Target, an L,D-transpeptidase-like protein from Chitinophagaceae: MALVLTSVAISQPKVDKDEYYVVIKKSDFTLTVYNRNHVWVARYPVVFGSKDLGDKMIAGDRKTPEGTFHIVSKKVHSKWCRFLALDYPNAESYEKFNERKAHGVISPNASIGGGIGIHGTWPNEDFAVDNYQPWTEGCISTKNEYIIELYNLLPVGTKVIIEP

Starting binder, a nanobody (VHH): QVQLQESGGGLVQPGGSLRLSCAASGSISDIFRMGWYRQAPGKQRELVAAILFNGSTIYADSVKGRFTISRDNAKNTVYLQMNSLKPEDTAVYYCTARLAGSPRDYWGQGTQVTVSS

A model of the two together, with the target as the first chain:
């Protein structure tokens, strides 16, 4: 009995949401992309909205939130090249926010904020990243060439971990 | 260490085509990105096209629809097909490579492309 094997051209599979994850380490000013085997494949310089690298507590504090997030949408951005929106605030975010209110750490009238994402710079403003200049309102910013790479690599649903 | 060898440059009339090649050799496992930059006299070096290890491509707006980047993984070679060439495309074209897990960019010596009537 002869088995007939057909040759199938190997194509690259679509990148799924679990193929990569991102770790942003605020103290290092880096965004690192890992593959599913936890191997470092790319690392990019980033800047934030404040010289205070602590965890975001309230709307308007210009700090970048810590925790585990996911990319929920991606768009071409008219000012900042590309925008990869994160799901801040999420359940973990609200848990911390409510605990802080209950313990008097923040005003009972404070709001948690929103609109956090990963994006590029203003046109021709990549030097802000080279100079570690905080300029965002809490978002994570990298060079315009790099945000295009991230946009093309990372699908909606990609996990993004933000650490101190 | 990675060595990059460009070829395919030259003189061409407006509207013509050229195909640039860049072969990588040496310690070339796990290339994250290969691509092309160009530099015209008196101008800063600018990205033209890049291809990521997952096959995703990136193009400068000025070349979209005219240039196509592709890769032959068996030969560790990237190609830039340049169609509908304009005088503004005149520049030295540099091949670049970035390895996965490495901050180092490698650069070729460059190849001249001249678009003139």
């Amino acid at each position: 009995m002869a088995l007939v094997l057909t040759s199938v051209a190997i194509s690259q599979p679509k990148v799924d949401k679990d193929e990569y994850y991102v770790v942003i380490k605020k103290s290092d000013f880096t965004l690192t992309v890992y593959n599913r085997n936890h191997v470092w494949v790319a690392r990019y310089p980033v800047v934030f909205g404040s010289k205070d690298l602590g965890d975001k507590m309230i709307a308007g504090d210009r700090k970048t939130p810590e925790g585990t997030f996911h990319i929920v949408s991606k768009k071409v951005h008219s000012k900042w090249c590309r925008f990869l929106a994160l799901d801040y605030p999420n359940a973990e975010s609200y848990e911390k926010f409510n605990e802080r209110k209950a313990h008097g750490v923040i005003s009972p009238n404070a709001s948690i904020g929103g609109g956090i994402g990963i994006h590029g710079t203003w046109p021709n403003e990549d030097f802000a990243v080279d100079n570690y200049q905080p300029w965002t309102e809490g978002c994570i910013s990298t060079k315009n060439e790099y945000i295009i790479e991230l946009y093309n690599l990372l699908p909606v649903g990609t996990k993004v971990i933000i650490e101190p | 260490q990675v060595q990059l060898q460009e070829s395919g440059g030259g003189l061409v009339q407006p509207g013509g085509s050229l195909r640039l090649s860049c072969a990588a050799s040496g310690s070339i496992s796990d290339i994250f990105r290969m691509g092309w930059y160009r530099q015209a006299p008196g101008k800063q070096r600018e990205l033209v096209a890049a291809i990521l290890f997952n096959g995703s491509t990136i193009y400068a707006d000025s070349v979209k629809g005219r240039f196509t980047i592709s890769r032959d993984n068996a030969k560790n070679t990237v190609y830039l097909q340049m169609n509908s060439l304009k005088p503004e495309d005149t520049a030295v074209y540099y091949c670049t490579a970035r390895l996965a897990g490495s901050p180092r960019d490698y650069w070729g010596q460059g190849t001249q492309v001249t678009v003139s009537s």

The site had two parts. A helical face of the target carried the acidic Glu145 and Glu149 alongside Tyr146, Ile148, Asn152 and Leu153. Beside it lay a largely hydrophobic patch, made of strand residues Tyr20, Val41, Ala42, Arg43 and Tyr44 and loop residue Trp40. Numbering ran sequentially along each chain, with no antibody scheme.

At the start, binder Arg33 formed salt bridges with both target glutamates, Arg98 paired with Glu149, and framework Tyr37 hydrogen-bonded to Glu145. The binder's Phe32, Phe53, Ile58 and Ala100 supplied nonpolar contacts. Every structure and effect on binding here was a prediction model's best guess, and none was measured. Each mutant was built on the best design so far, called the parent, and compared with it.

Mutant 1, Arg98Gln in CDR3, was far less likely to bind, by the model. The arginine had formed a salt bridge with target Glu149, and with glutamine the binder could not be placed reliably. Glutamine can donate hydrogen bonds but is shorter and neutral, so charge or reach probably mattered. The starting design remained the parent.

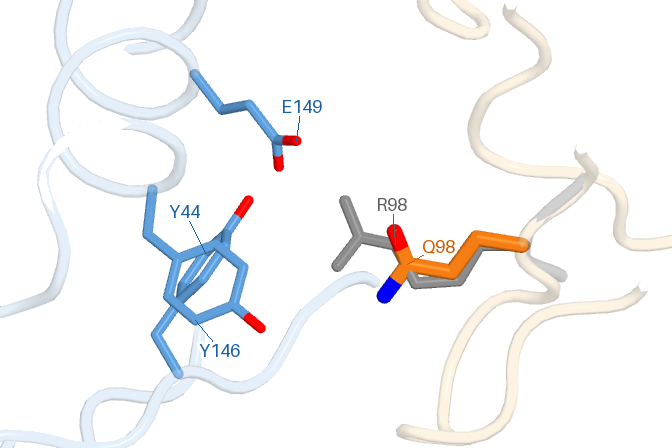
Arg98Gln laid onto the parent's pose near target Tyr44, Tyr146 and Glu149, with the old side chain gray, the new one orange and target residues blue. Dashes in these pictures mark polar contacts in a single prediction; the text goes by what most predictions agree on, which may be fewer bonds.

Mutant 2 carried Arg33Lys in CDR1, which was predicted to be strongly beneficial. Arginine had bridged target Glu145 and Glu149, whereas lysine paired with Glu149 alone. The swap kept a positive charge facing the acidic helix, but the contacts did not explain the gain. This mutant became the parent.

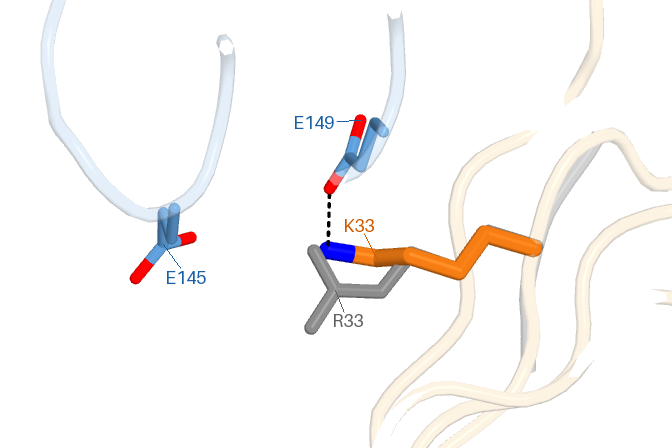
Arg33Lys beside target Glu145 and Glu149.

Mutant 3 combined Ile58Tyr in CDR2 with Arg98Leu, was predicted to be strongly deleterious, and was dropped. In the parent, Ile58 rested against target Ile148 and Glu149, and Arg98 paired with that same glutamate. The mutant gave no dependable complex. Losing the arginine may have been enough, so the tyrosine could not be judged separately.

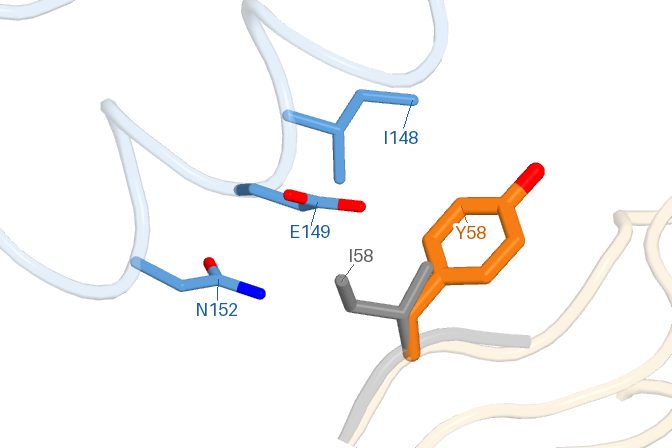
Ile58Tyr laid onto the parent's pose, with target Ile148, Glu149 and Asn152.

Lys33Ser made mutant 4 much less likely to bind, by the model. Lysine had paired with target Glu149, and with serine no convincing arrangement emerged. A short, neutral side chain cannot make that salt bridge, which suggested that the position needed the length and charge shared by lysine and arginine. Lys33 stayed.

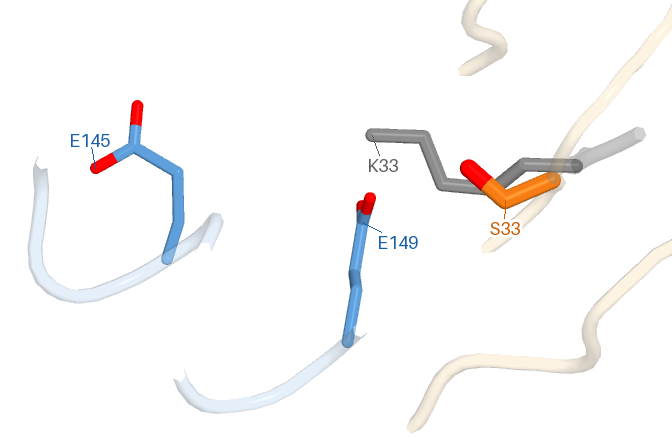
Lys33Ser with target Glu145 and Glu149.

In mutant 5, the CDR3 swap Arg104Ala was predicted to be neutral. Neither side chain made a consistent contact with the target, though binder Phe32 picked up packing against target Val41. Positive charge apparently counted where it met an acidic partner, and this arginine had none. The parent was unchanged.

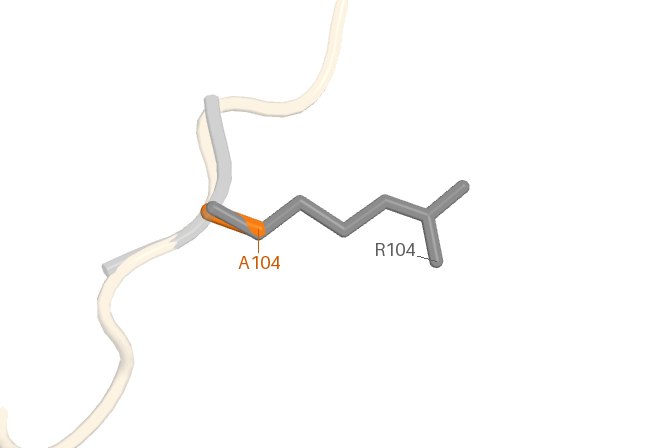
Arg104Ala, with no target residue near enough to draw.

Mutant 6, Arg98Ala, was predicted to be highly deleterious and was discarded. Cutting the side chain back to a methyl group removed the salt bridge to target Glu149, and the model settled on no binding mode. Polar glutamine and small alanine had now fared alike, pointing to a need for a long, basic residue here.

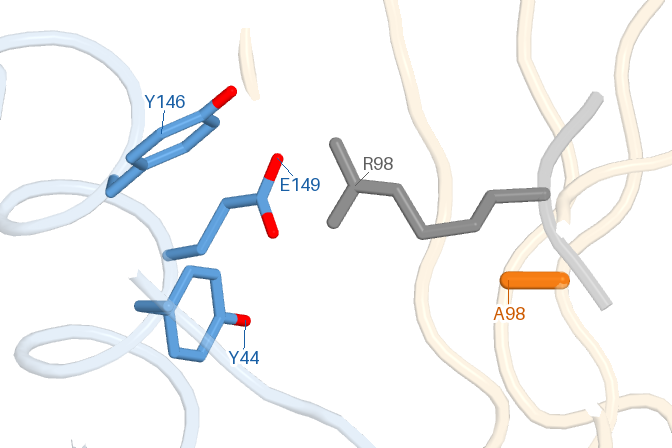
Arg98Ala among target Tyr44, Tyr146 and Glu149.

With Phe32Leu in CDR1, mutant 7 was far less likely to bind, by the model. The phenyl ring had lain against target Ala42 and Leu153, while the leucine version could not be positioned with confidence. Hydrophobicity alone seemed insufficient, perhaps because a branched side chain covers this surface less well than a broad ring. The swap was not kept.

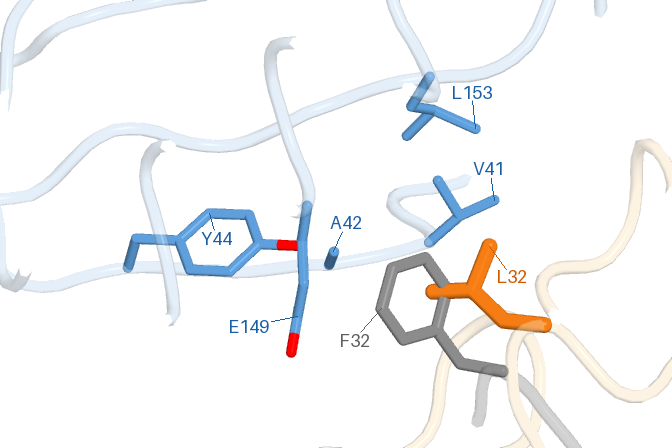
Phe32Leu with target Val41, Ala42, Tyr44, Glu149 and Leu153.

Mutant 8 brought together Phe32Tyr, Lys33Arg and the CDR2 swap Phe53Ile, a set predicted to be strongly beneficial. Tyr32 kept the ring's contacts with target Ala42 and Leu153, also lay against Val41 and Tyr44, and hydrogen-bonded to Tyr44. Arg33 paired with target Glu149 as lysine had. Ile53 only grazed target Tyr20 and Leu153, where phenylalanine had packed.

Elsewhere, binder Asn54 gained a hydrogen bond to the backbone of target Asn152 and contact with Leu153, while binder Arg98 lost its salt bridge. Tyrosine, which adds a hydroxyl while keeping the ring, was a plausible source of the gain, but no swap was tested alone on this parent. All three passed into the new parent.

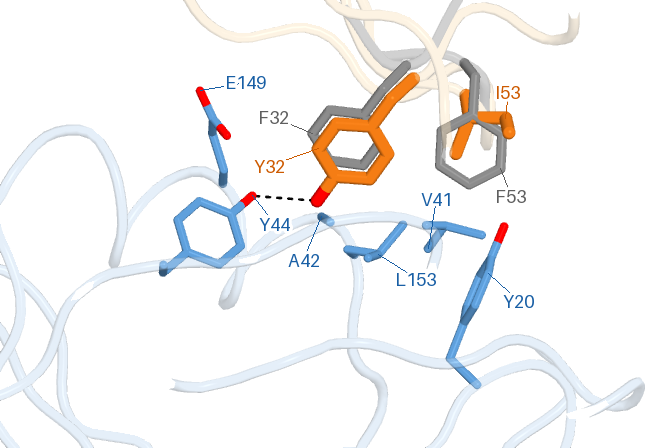
Phe32Tyr and Phe53Ile with target Tyr20, Val41, Ala42, Tyr44 and Leu153.

Mutant 9 paired Tyr32Phe with Ala100Leu in CDR3 and was less likely to bind, by the model. Without its hydroxyl, residue 32 lost both the hydrogen bond and the packing with target Tyr44. Leu100 touched target Val41 as alanine had, but the backbone hydrogen bond of binder Gly101 shifted from target Val41 to Trp40. Either change could have been responsible, and neither swap was retained.

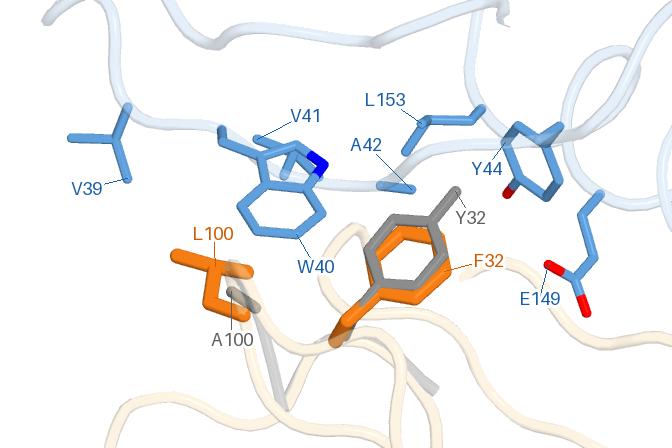
Tyr32Phe and Ala100Leu near target Trp40, Val41, Ala42, Tyr44 and Leu153.

Arg33Lys and the CDR3 swap Pro103Ile, together in mutant 10, were predicted to be beneficial. Where arginine had bridged only target Glu149, lysine reached both Glu145 and Glu149 and packed against the latter. Binder Arg98 also regained its salt bridge. Proline had only brushed target Trp40, whereas isoleucine laid its larger nonpolar side chain against Trp40 and Arg43. The result agreed with the earlier preference for lysine, though both swaps may have helped. This became the parent.

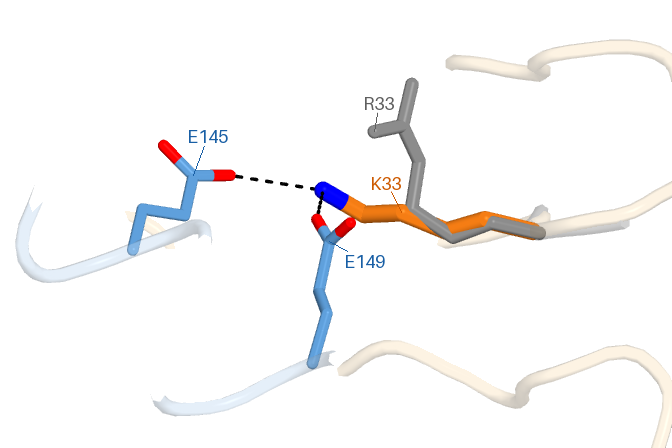
Arg33Lys facing target Glu145 and Glu149.

Mutant 11 carried Asn54Asp, Ile58Gln and Arg98Gly, and the model found it far less likely to bind. No trustworthy complex remained to inspect. The swaps put a negative charge where the binder had hydrogen-bonded to the backbone of target Asn152, made the contact with target Ile148 polar, and removed a partner of target Glu149. Earlier single swaps made the arginine the leading suspect. The parent stood.

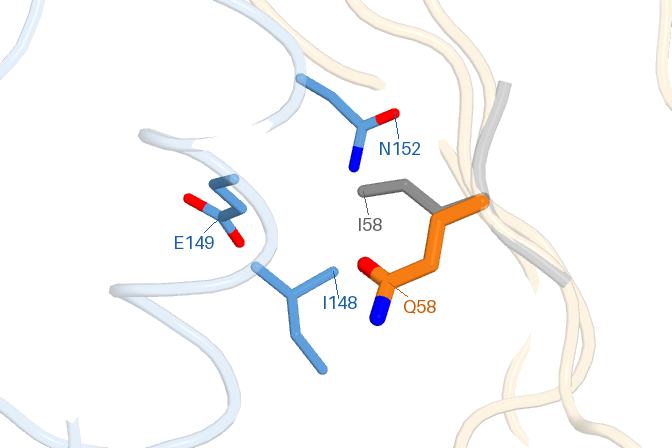
Ile58Gln laid onto the parent's pose beside target Ile148, Glu149 and Asn152.

For mutant 12, Tyr32Phe, Leu52Asn and Arg98Leu were jointly predicted to be strongly deleterious. In the parent, CDR2 residue Leu52 sat against target Glu149 and Asn152, Tyr32 bonded to target Tyr44, and Arg98 paired with target Glu149. The mutant's placement was uncertain, as with every replacement of Arg98, so the cost of Asn52 could not be separated. It was set aside.

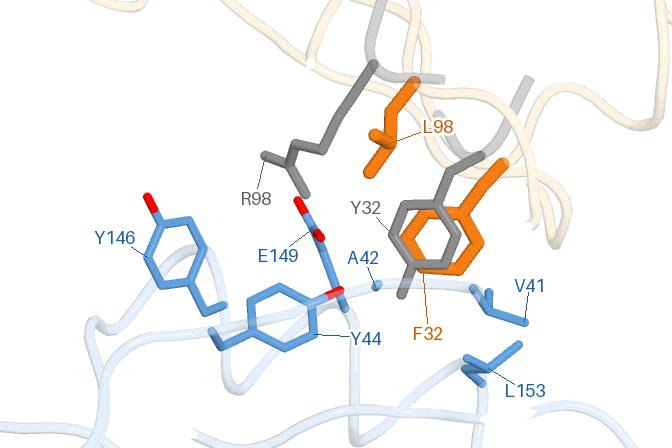
Tyr32Phe and Arg98Leu with target Val41, Ala42, Tyr44, Tyr146, Glu149 and Leu153.

Mutant 13, Ile53Leu with Ser102Trp in CDR3, was less likely to bind, by the model. Leu53 packed against target Tyr20 and Val41, a closer fit than isoleucine's, and Trp102 skimmed target Trp40 just as serine had. Binder Ile103, however, lost its contacts with target Trp40 and Arg43. A disturbed CDR3 may have outweighed the added packing, and the parent was kept.

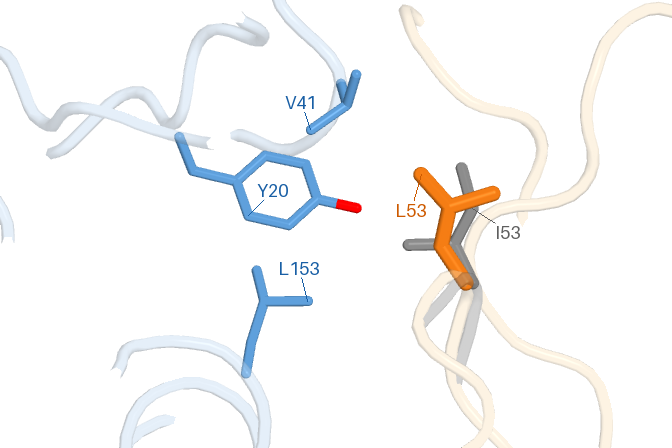
Ile53Leu with target Tyr20, Val41 and Leu153.

The CDR2 swaps Thr57Asn and Ile58Glu, in mutant 14, were predicted to be deleterious. Residue 57 made only glancing contact with target Asn152 before and after. Glu58 still touched target Ile148 and gained a salt bridge to Arg82 and a hydrogen bond to Asn152, but no longer packed against Glu149. Binder Tyr32 also lost its packing with target Tyr44. Placing a carboxylate beside an acidic helix may have cost more than the new polar contacts returned. Neither swap went forward.

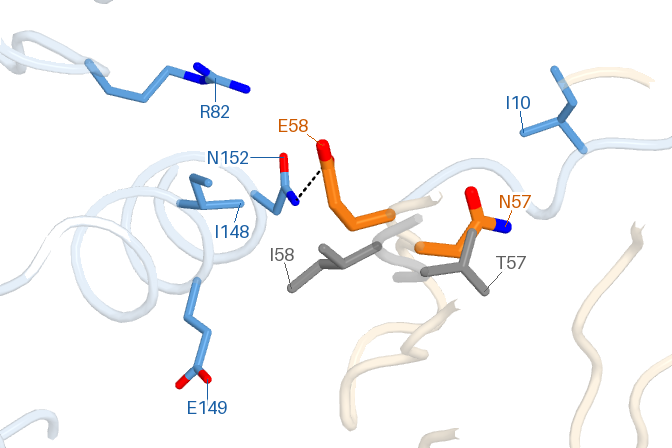
Thr57Asn and Ile58Glu near target Arg82, Ile148, Glu149 and Asn152.

Tyr32Leu plus Leu52Val left mutant 15 less likely to bind, by the model. Of tyrosine's target partners, Leu32 kept only Ala42. The shorter Val52 lost target Glu149 and scarcely reached Asn152, and binder Ile103 came away from target Arg43. Both smaller side chains seemed to leave the interface underfilled, and the mutant was dropped.

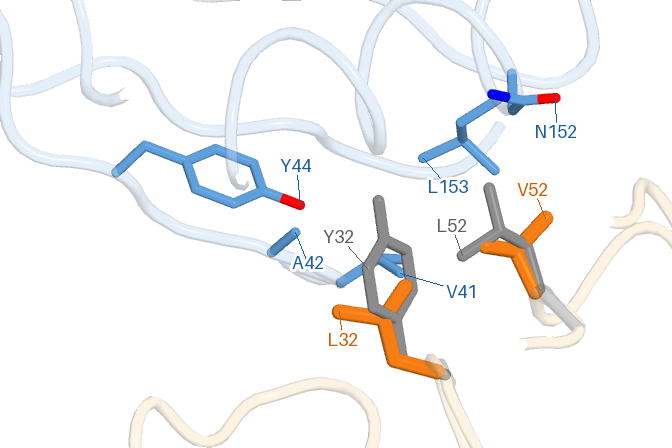
Tyr32Leu and Leu52Val, with the parent laid onto the mutant's pose, near target Val41, Ala42, Tyr44, Asn152 and Leu153.

Mutant 16, Ser102Phe, was predicted to be neutral and did not replace the parent. Like serine, phenylalanine hardly met target Trp40, while binder Ile103 lost contact with target Arg43. An aromatic ring at position 102 apparently found little to pack against.

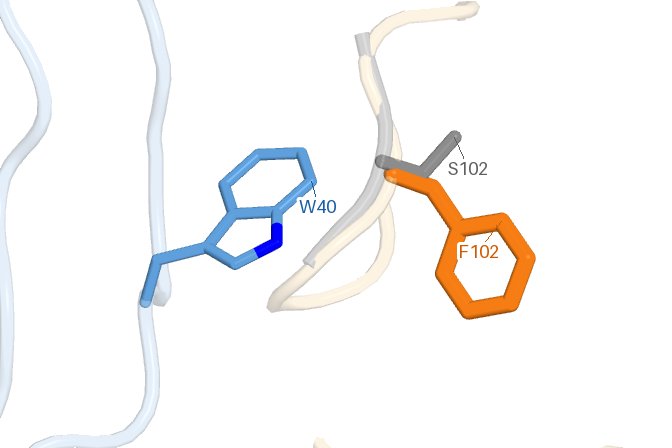
Ser102Phe beside target Trp40.

The best design overall was mutant 10, which differed from the start by Phe32Tyr, Arg33Lys, Phe53Ile and Pro103Ile. By the model, it was far more likely to bind than the starting nanobody, and its interface was predicted with confidence.

Final binder: QVQLQESGGGLVQPGGSLRLSCAASGSISDIYKMGWYRQAPGKQRELVAAILINGSTIYADSVKGRFTISRDNAKNTVYLQMNSLKPEDTAVYYCTARLAGSIRDYWGQGTQVTVSS

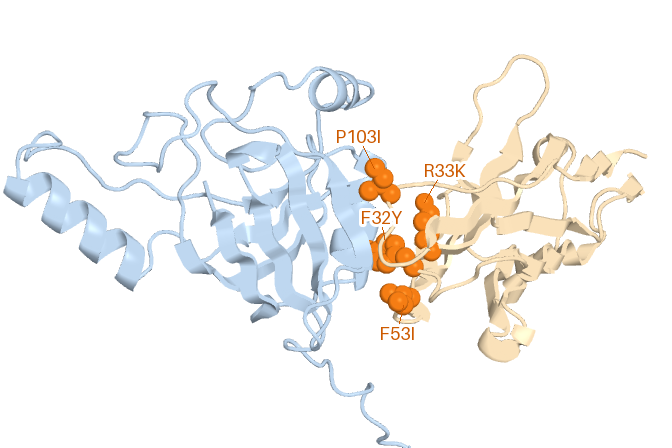
The whole final complex, with the target pale blue, the binder pale orange and the side chains that differ from the start as orange spheres.

Against the target's Glu145 and Glu149, the predictions favored long, positive side chains: lysine over arginine at binder position 33, and arginine at 98, supported by a hydrogen bond from Tyr37. At position 32 they favored an aromatic ring, best of all a tyrosine that spanned target Val41, Ala42 and Leu153 and bonded to Tyr44. Around this core, the best design set aliphatic Leu52 and Ile58 against the target helix, with small polar Asn54 and Ser56 bonding to the backbone of target Asn152. In CDR3, Ala100 and the Gly101 backbone met target Val41, and hydrophobic Ile103 covered target Trp40 and Arg43.

The clearest things to avoid, by the predictions, were a neutral residue at binder position 33 or 98 and loss of the ring at 32. A polar or acidic residue at 58, a smaller or polar one at 52 and a larger one at 100 also looked unfavorable, though each was tested only alongside other swaps. Added bulk at 102 brought no predicted gain.